Scientist: How does a binder grip a site where exposed hydrophobic side chains lie beside loop backbone and a mix of positive and negative charges? The target is an ArsR family transcriptional regulator from Halobacteria, and the binder is a helical, 64-residue minibinder.

Target: MRKSASWMVLWDDRLLEIARREGHISPKTAEDSGYVHITNAQISRRLSKLADHGLLRRLPNGVYTITAEGEKYLDGELNAEELHDESENGDKAQA

Starting binder: DNEERKIEGKKKLIEKYVELAKNGEDPEENIKTIIILLRVMAEEGKKAKKAAEKLAKEAKEKLS

This is the structural model for those sequences.
């Protein structure tokens, strides 16, 4: 069973599933899939959020690929609540 | 099946970044992205091979 985090929403699982199945995902391909029923702007925000937590890898032109952590999450082998938003504090100098 | 689709998706993505670089869009960034994708595909292939070997070993033990 997947162990989602409080910051995640229902559509995040589907976005990760598309990324795993297709090898990549963008707001356009997610919207065109018909499996994600939120706006393009909301999809873009969700993809960015997933990447900030390490479940997707960010590539140029709004494209993402799934990370090893994202695959573990989908397999129920990762607790997403323990992920940290890497974009908030790139390299930490002190605790 | 799933591995073939995932690989084909990344091959198509690489083709798009090659096209962007050919069209004069920041070719250094796009080449770096292609290299990243190739490394990801190689790592996925190693994981798939390891998983298949593990399953084959487990099946052999159950049949003996």
């Amino acid at each position: 069973m997947r162990k989602s985090a409080s910051w995640m929403v229902l559509w995040d699982d589907r976005l990760l599933e598309i990324a795993r199945r297709e090898g990549h995902i963008s707001p356009k391909t997610a919207e065109d899939s018909g499996y994600v029923h939120i706006t393009n702007a909301q999809i873009s925000r969700r993809l960015s959020k997933l990447a900030d937590h390490g479940l997707l890898r960010r590539l140029p032109n709004g494209v993402y690929t799934i990370t090893a952590e994202g695959e573990k999450y989908l397999d129920g082998e990762l607790n997403a609540e323990e992920l940290h938003d890497e974009s908030e504090n790139g390299d930490k100098a002190q605790a | 099946d799933n591995e073939e689709r995932k690989i084909e998706g990344k091959k198509k993505l690489i083709e798009k970044y090659v096209e962007l670089a050919k069209n004069g869009e920041d070719p250094e960034e796009n080449i770096k992205t292609i290299i990243i994708l190739l490394r990801v595909m190689a790592e996925e292939g190693k994981k798939a091979k390891k998983a298949a070997e593990k399953l084959a070993k487990e099946a052999k033990e159950k049949l003996s």

Colleague: The structures and binding outcomes here are all computational predictions rather than measurements. On the binder's first helix, R5 and K6 form salt bridges with target E22 and E71, G9 and K10 meet the target's G23–H24 loop, and L13 and Y17 reach target V63 and P60. On its second helix, E29, T33 and L37 cover target L59 and P60.

Scientist: With that design as the current lead, what do the binder mutations R5K and G9E do?

Colleague: The mutant scores far below it. R5 lay against target R21 and paired with E22, while G9's backbone hydrogen-bonded to target H24. Now no reliable placement emerges. Lysine may replace arginine poorly, or glutamate may crowd the loop.

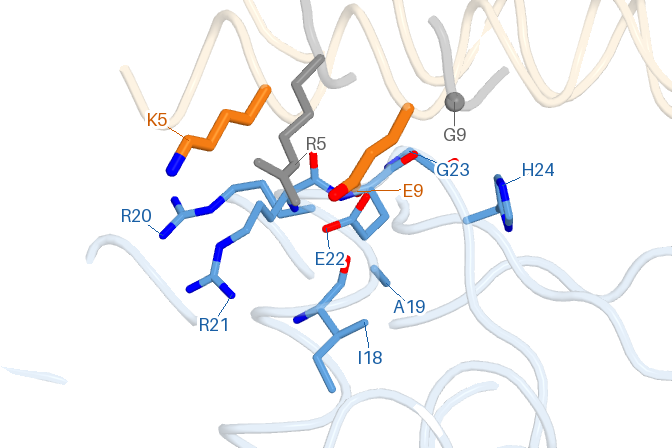
R5K and G9E on the earlier pose near target R21, E22 and H24, with old side chains gray, new ones orange and target residues blue. Each close-up shows one of several predicted models, with close polar atoms joined by dashes; some don't hold up in repeat predictions, and the text doesn't count them.

Scientist: What about K32E, on the second helix?

Colleague: It scores about level with the lead and is not kept. Neither side chain holds a steady target contact, which probably explains why reversing the charge matters so little.

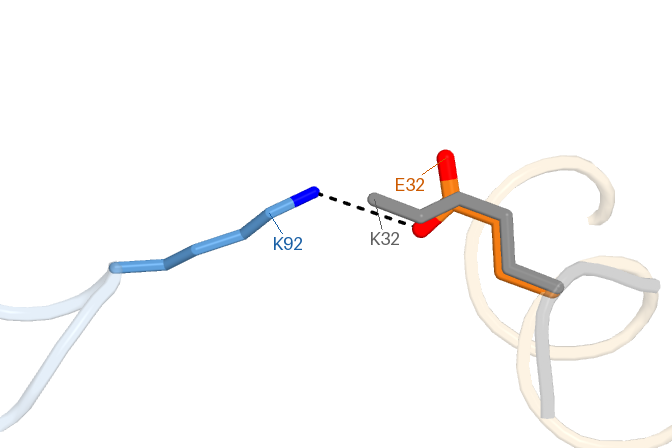
K32E, with target K92.

Scientist: And K47E, on the third helix?

Colleague: That scores above the lead and takes its place. Neither lysine nor glutamate consistently touches the target here, so the contacts don't explain the gain.

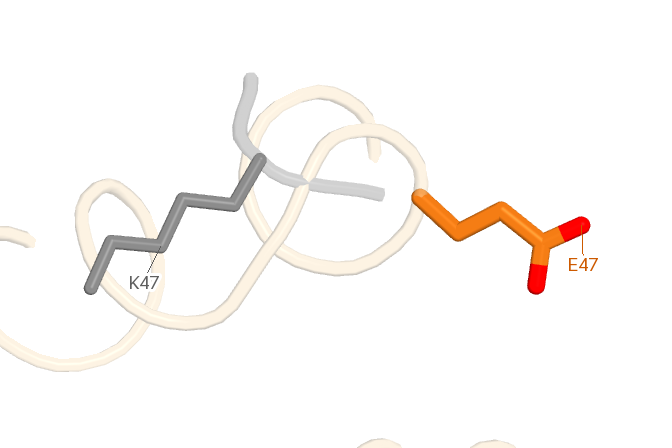
K47E, with the old binder laid onto the new pose and no target residue close enough to draw.

Scientist: How do Y17M and T33F fare together?

Colleague: They score far below the current lead. Y17 rested on target P60 and hydrogen-bonded to its backbone, while T33 met target L59 and P60. The mutant has no dependable pose. Methionine lacks tyrosine's hydroxyl, and phenylalanine may be too large for threonine's space.

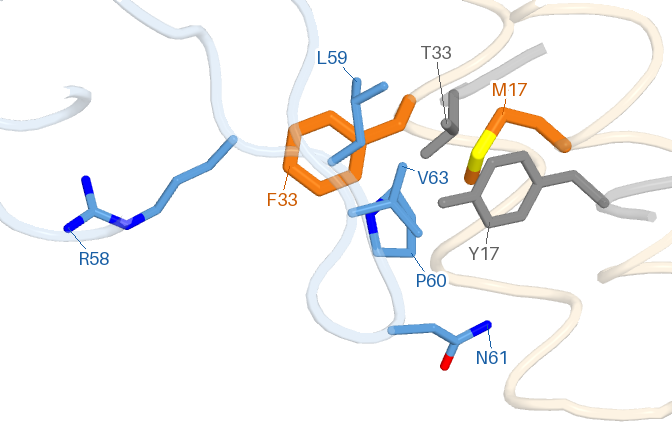
Y17M and T33F beside target L59, P60 and N61.

Scientist: Suppose L13G is paired with K32R?

Colleague: The pair scores far below the lead, and its position on the target is uncertain. L13 nestled against target H24 and V63, whereas K32 had no lasting contact. Removing leucine's hydrophobic bulk seems the likelier cause, and glycine can also loosen a helix.

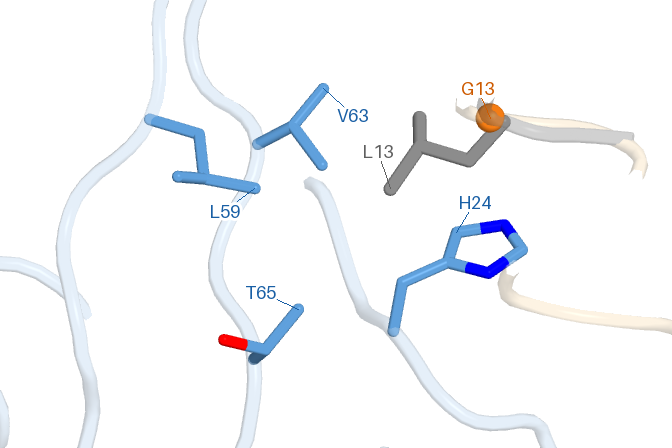
L13G on the earlier pose, with target H24, L59, V63 and T65.

Scientist: What happens with K6D and Y17W?

Colleague: This mutant scores far below the lead, with no trustworthy arrangement. Aspartate puts a negative charge where K6 paired with target E71. Tryptophan stays aromatic but may not reproduce Y17's hydrogen bond to target P60. Either could be responsible.

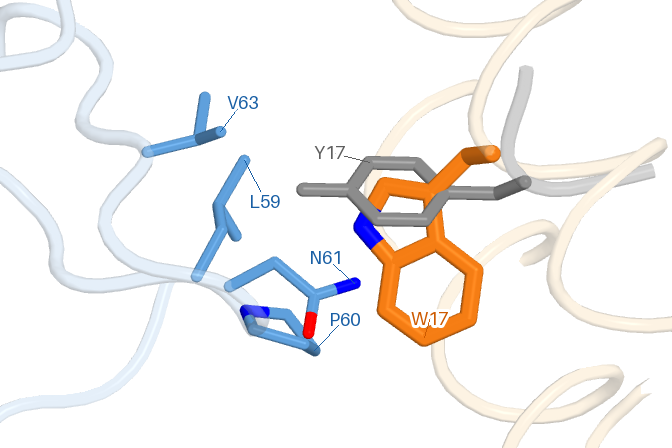
Y17W on the earlier pose, near target L59, P60 and N61.

Scientist: And K10H with L13Y?

Colleague: Together they score far below the lead. K10 hydrogen-bonded to the backbone of target G23, next to L13's contact with target H24, but the mutant cannot be placed with confidence. Two rings may fit poorly against this loop.

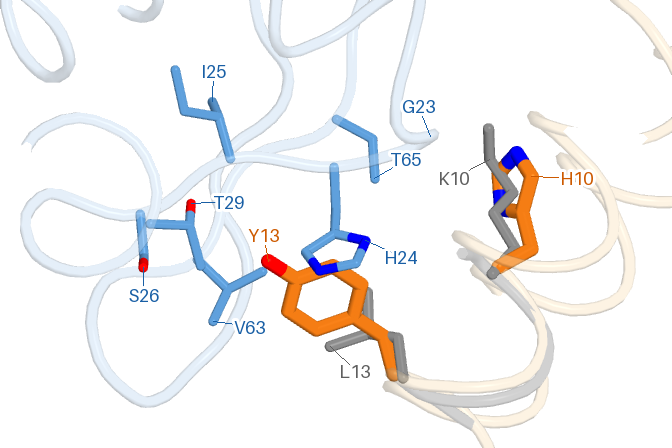
L13Y and K10H on the earlier pose, with target G23, H24 and V63.

Scientist: What do N30W and I36V do on the second helix?

Colleague: They score below the lead. N30 only grazed target P60, and I36 target R57. In a different pose, W30 lies against target R57 and V36 against target H24, L59 and T65. The new packing apparently doesn't make up for leaving the earlier arrangement.

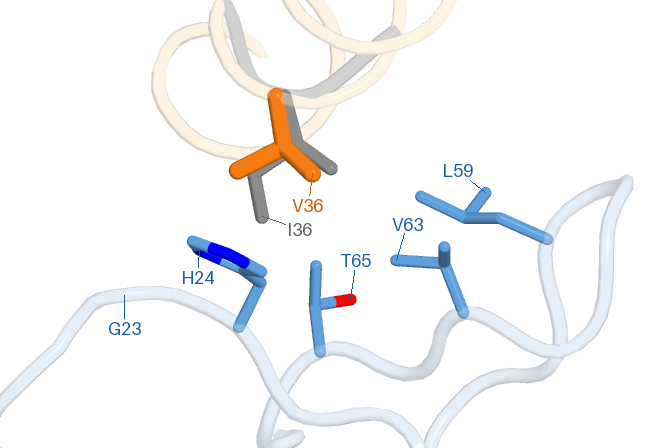
I36V near target H24, L59 and T65, with the old binder laid onto the new pose.

Scientist: How about K10H with T33M?

Colleague: That combination scores far below the lead and yields no convincing pose. Histidine may not reach target G23 as K10 did, and methionine may crowd target L59 and P60, where the smaller T33 sat. Their effects can't be separated.

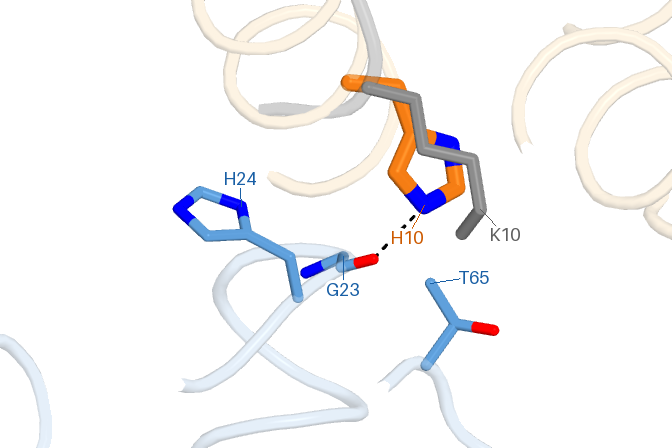
K10H beside target G23, H24 and T65.

Scientist: What comes of G9H and L13R?

Colleague: The mutant scores far below the lead. It docks differently: H9 loses G9's hydrogen bond to target H24, and R13 meets target N61 instead of H24 and V63. A charged side chain probably suits leucine's spot poorly, and histidine may need more room than glycine leaves.

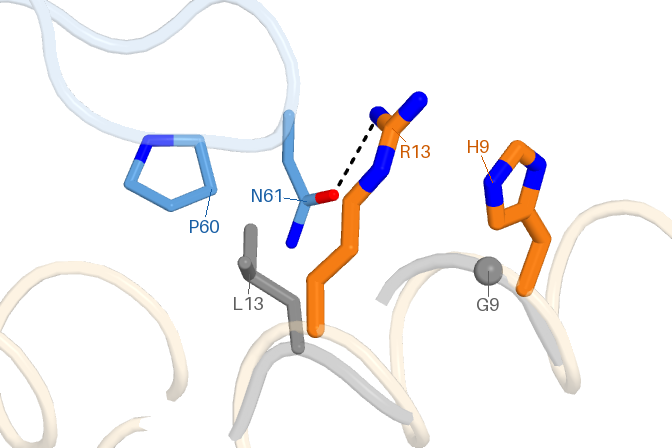
L13R and G9H with target P60 and N61, the old binder laid onto the new pose.

Scientist: And L20F with V40R?

Colleague: These score below the lead. On the first helix, L20 brushed target N61, while F20 packs against target V63. On the second, R40 stays marginal near target R57, as V40 was. The binder shifts, and its R5 trades packing on target R21 and E22 for target R20 and a salt bridge to E71. That shift may outweigh the added hydrophobic contact.

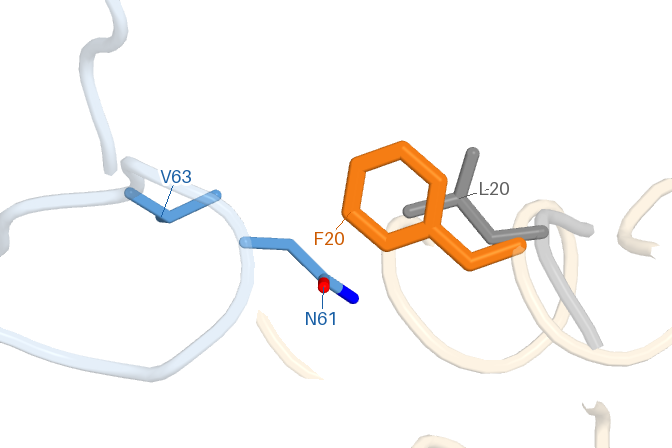
L20F near target N61 and V63, with the old binder laid onto the new pose.

Scientist: Where do K6R and L13K land?

Colleague: They score below the lead. The binder adopts another pose, in which R6 lacks K6's salt bridge to target E71, and K13 lies on target P60 and N61 rather than H24 and V63. As with L13R, charge at position 13 may be disfavoring the original fit.

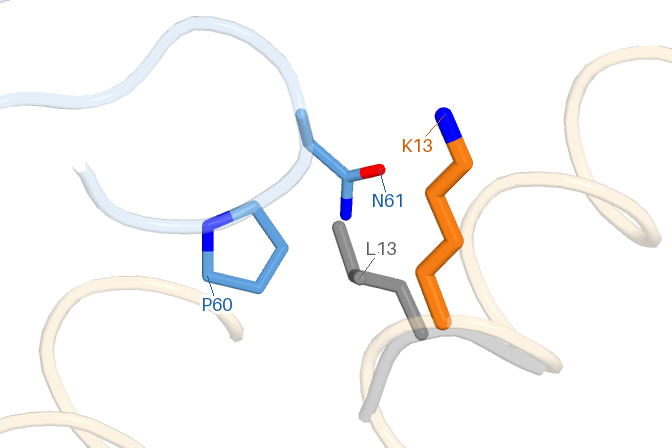
L13K near target P60 and N61, with the old binder laid onto the new pose.

Scientist: What about R5D with Y17M?

Colleague: This one scores far below the lead, and no clear docking emerges. Aspartate would be expected to repel target E22, R5's former partner, while methionine cannot supply Y17's hydrogen bond to target P60.

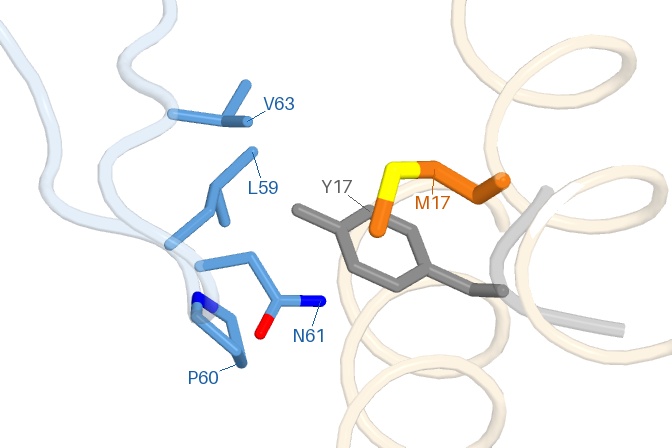
Y17M beside target L59, P60, N61 and V63.

Scientist: And R5K with K6T?

Colleague: The mutations score far below the lead, leaving the pose unresolved. R5 and K6 bridged to target E22 and E71. Threonine removes one positive charge, and lysine keeps the other but lacks arginine's broad, flat end, so both pairings may suffer.

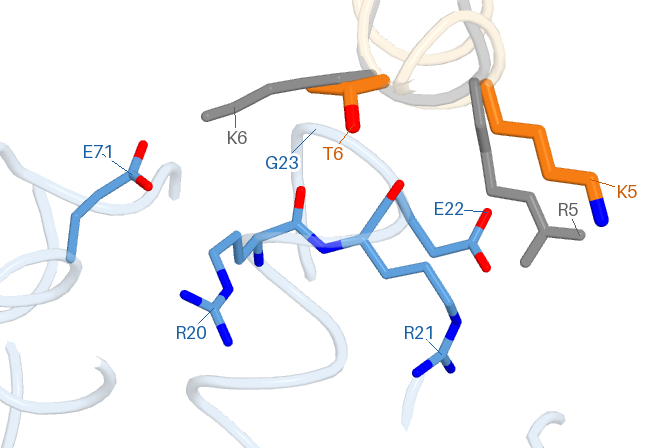
K6T and R5K on the earlier pose, with target R21, E22 and E71.

Scientist: How do N2M and N30M compare?

Colleague: They score above the current lead, and both are carried forward with K47E. Binder position 2 just skims target R21 either way, but M30 settles against target P60, which N30 hardly reached. A flexible nonpolar chain against proline's ring plausibly helps, though N2M could contribute.

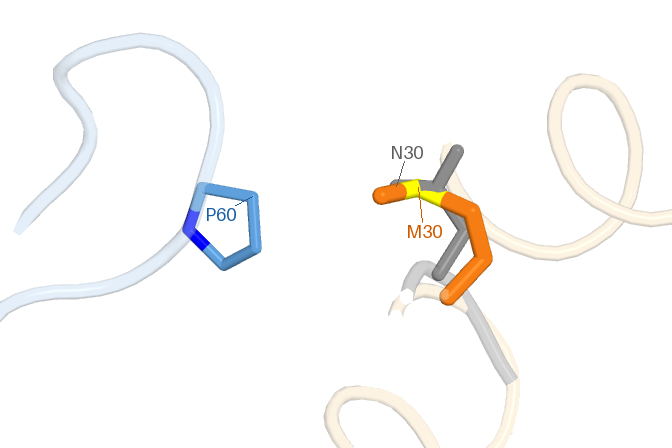
N30M beside target P60.

Scientist: What follows from D1S and K10Q?

Colleague: The mutant scores above the lead and replaces it. Binder position 1 has no steady contact before or after. Q10 still lies against target G23 but loses K10's hydrogen bond, and R5 stops packing on target E22 while keeping the salt bridge. These losses don't explain the gain, but they suggest that the hydrogen bond is dispensable.

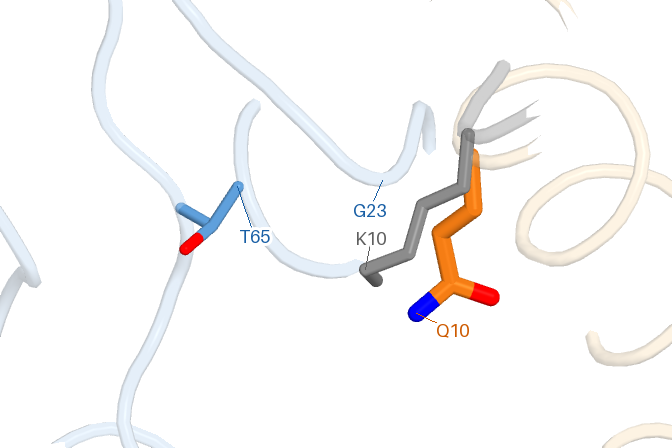
K10Q beside target G23 and T65.

Scientist: What does L37H do?

Colleague: It scores far below the current lead. L37 packed against target L59, whereas H37 only grazes target G23 and T65. Binder V40 gains contact with target R57, but that apparently cannot replace the hydrophobic fit between two leucines.

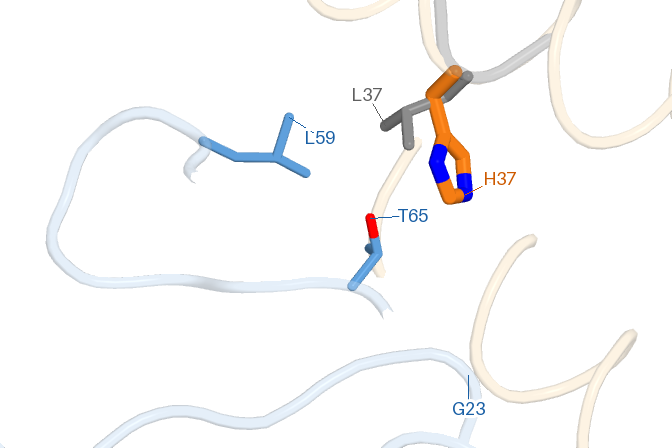
L37H with target G23, L59 and T65.

Scientist: Which design comes out best overall?

Colleague: The one carrying D1S, N2M, K10Q, N30M and K47E. It scores far above the start, and its interface is confidently predicted.

Final binder: SMEERKIEGQKKLIEKYVELAKNGEDPEEMIKTIIILLRVMAEEGKEAKKAAEKLAKEAKEKLS

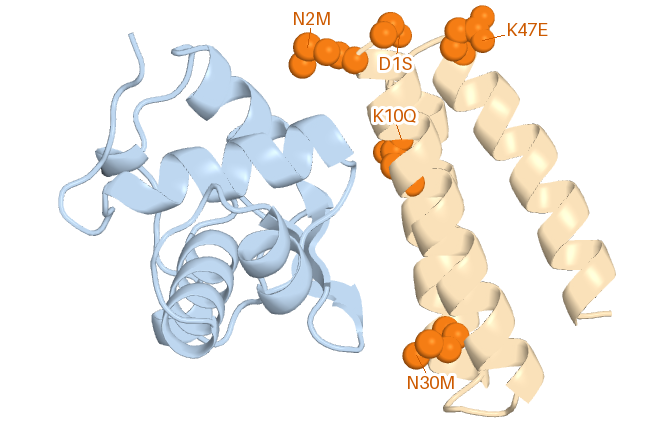
The whole final complex, with the target pale blue, the binder pale orange and side chains that differ from the start as orange spheres.

Scientist: So what does this target want from a binder?

Colleague: The predictions favor a hydrophobic center, with binder L13 against target H24 and V63, and binder L37 against target L59. Around target P60, they favor the binder's Y17 for its ring and hydroxyl, a compact T33 and a flexible, nonpolar M30, with E29 alongside. At the edge, they favor positive R5 and K6 facing target E22 and E71. Beside the target's G23–H24 loop, they favor a tiny G9 and glutamine or lysine at binder position 10.

They disfavor histidine at binder position 37, which a single mutation shows. The other warnings come from paired mutations and are less certain: avoid acids at 5 and 6, bulk at 9 and 33, histidine at 10, replacing Y17, and charge, glycine or tyrosine at 13. Extra packing is no improvement in these predictions when it comes with a displaced binder.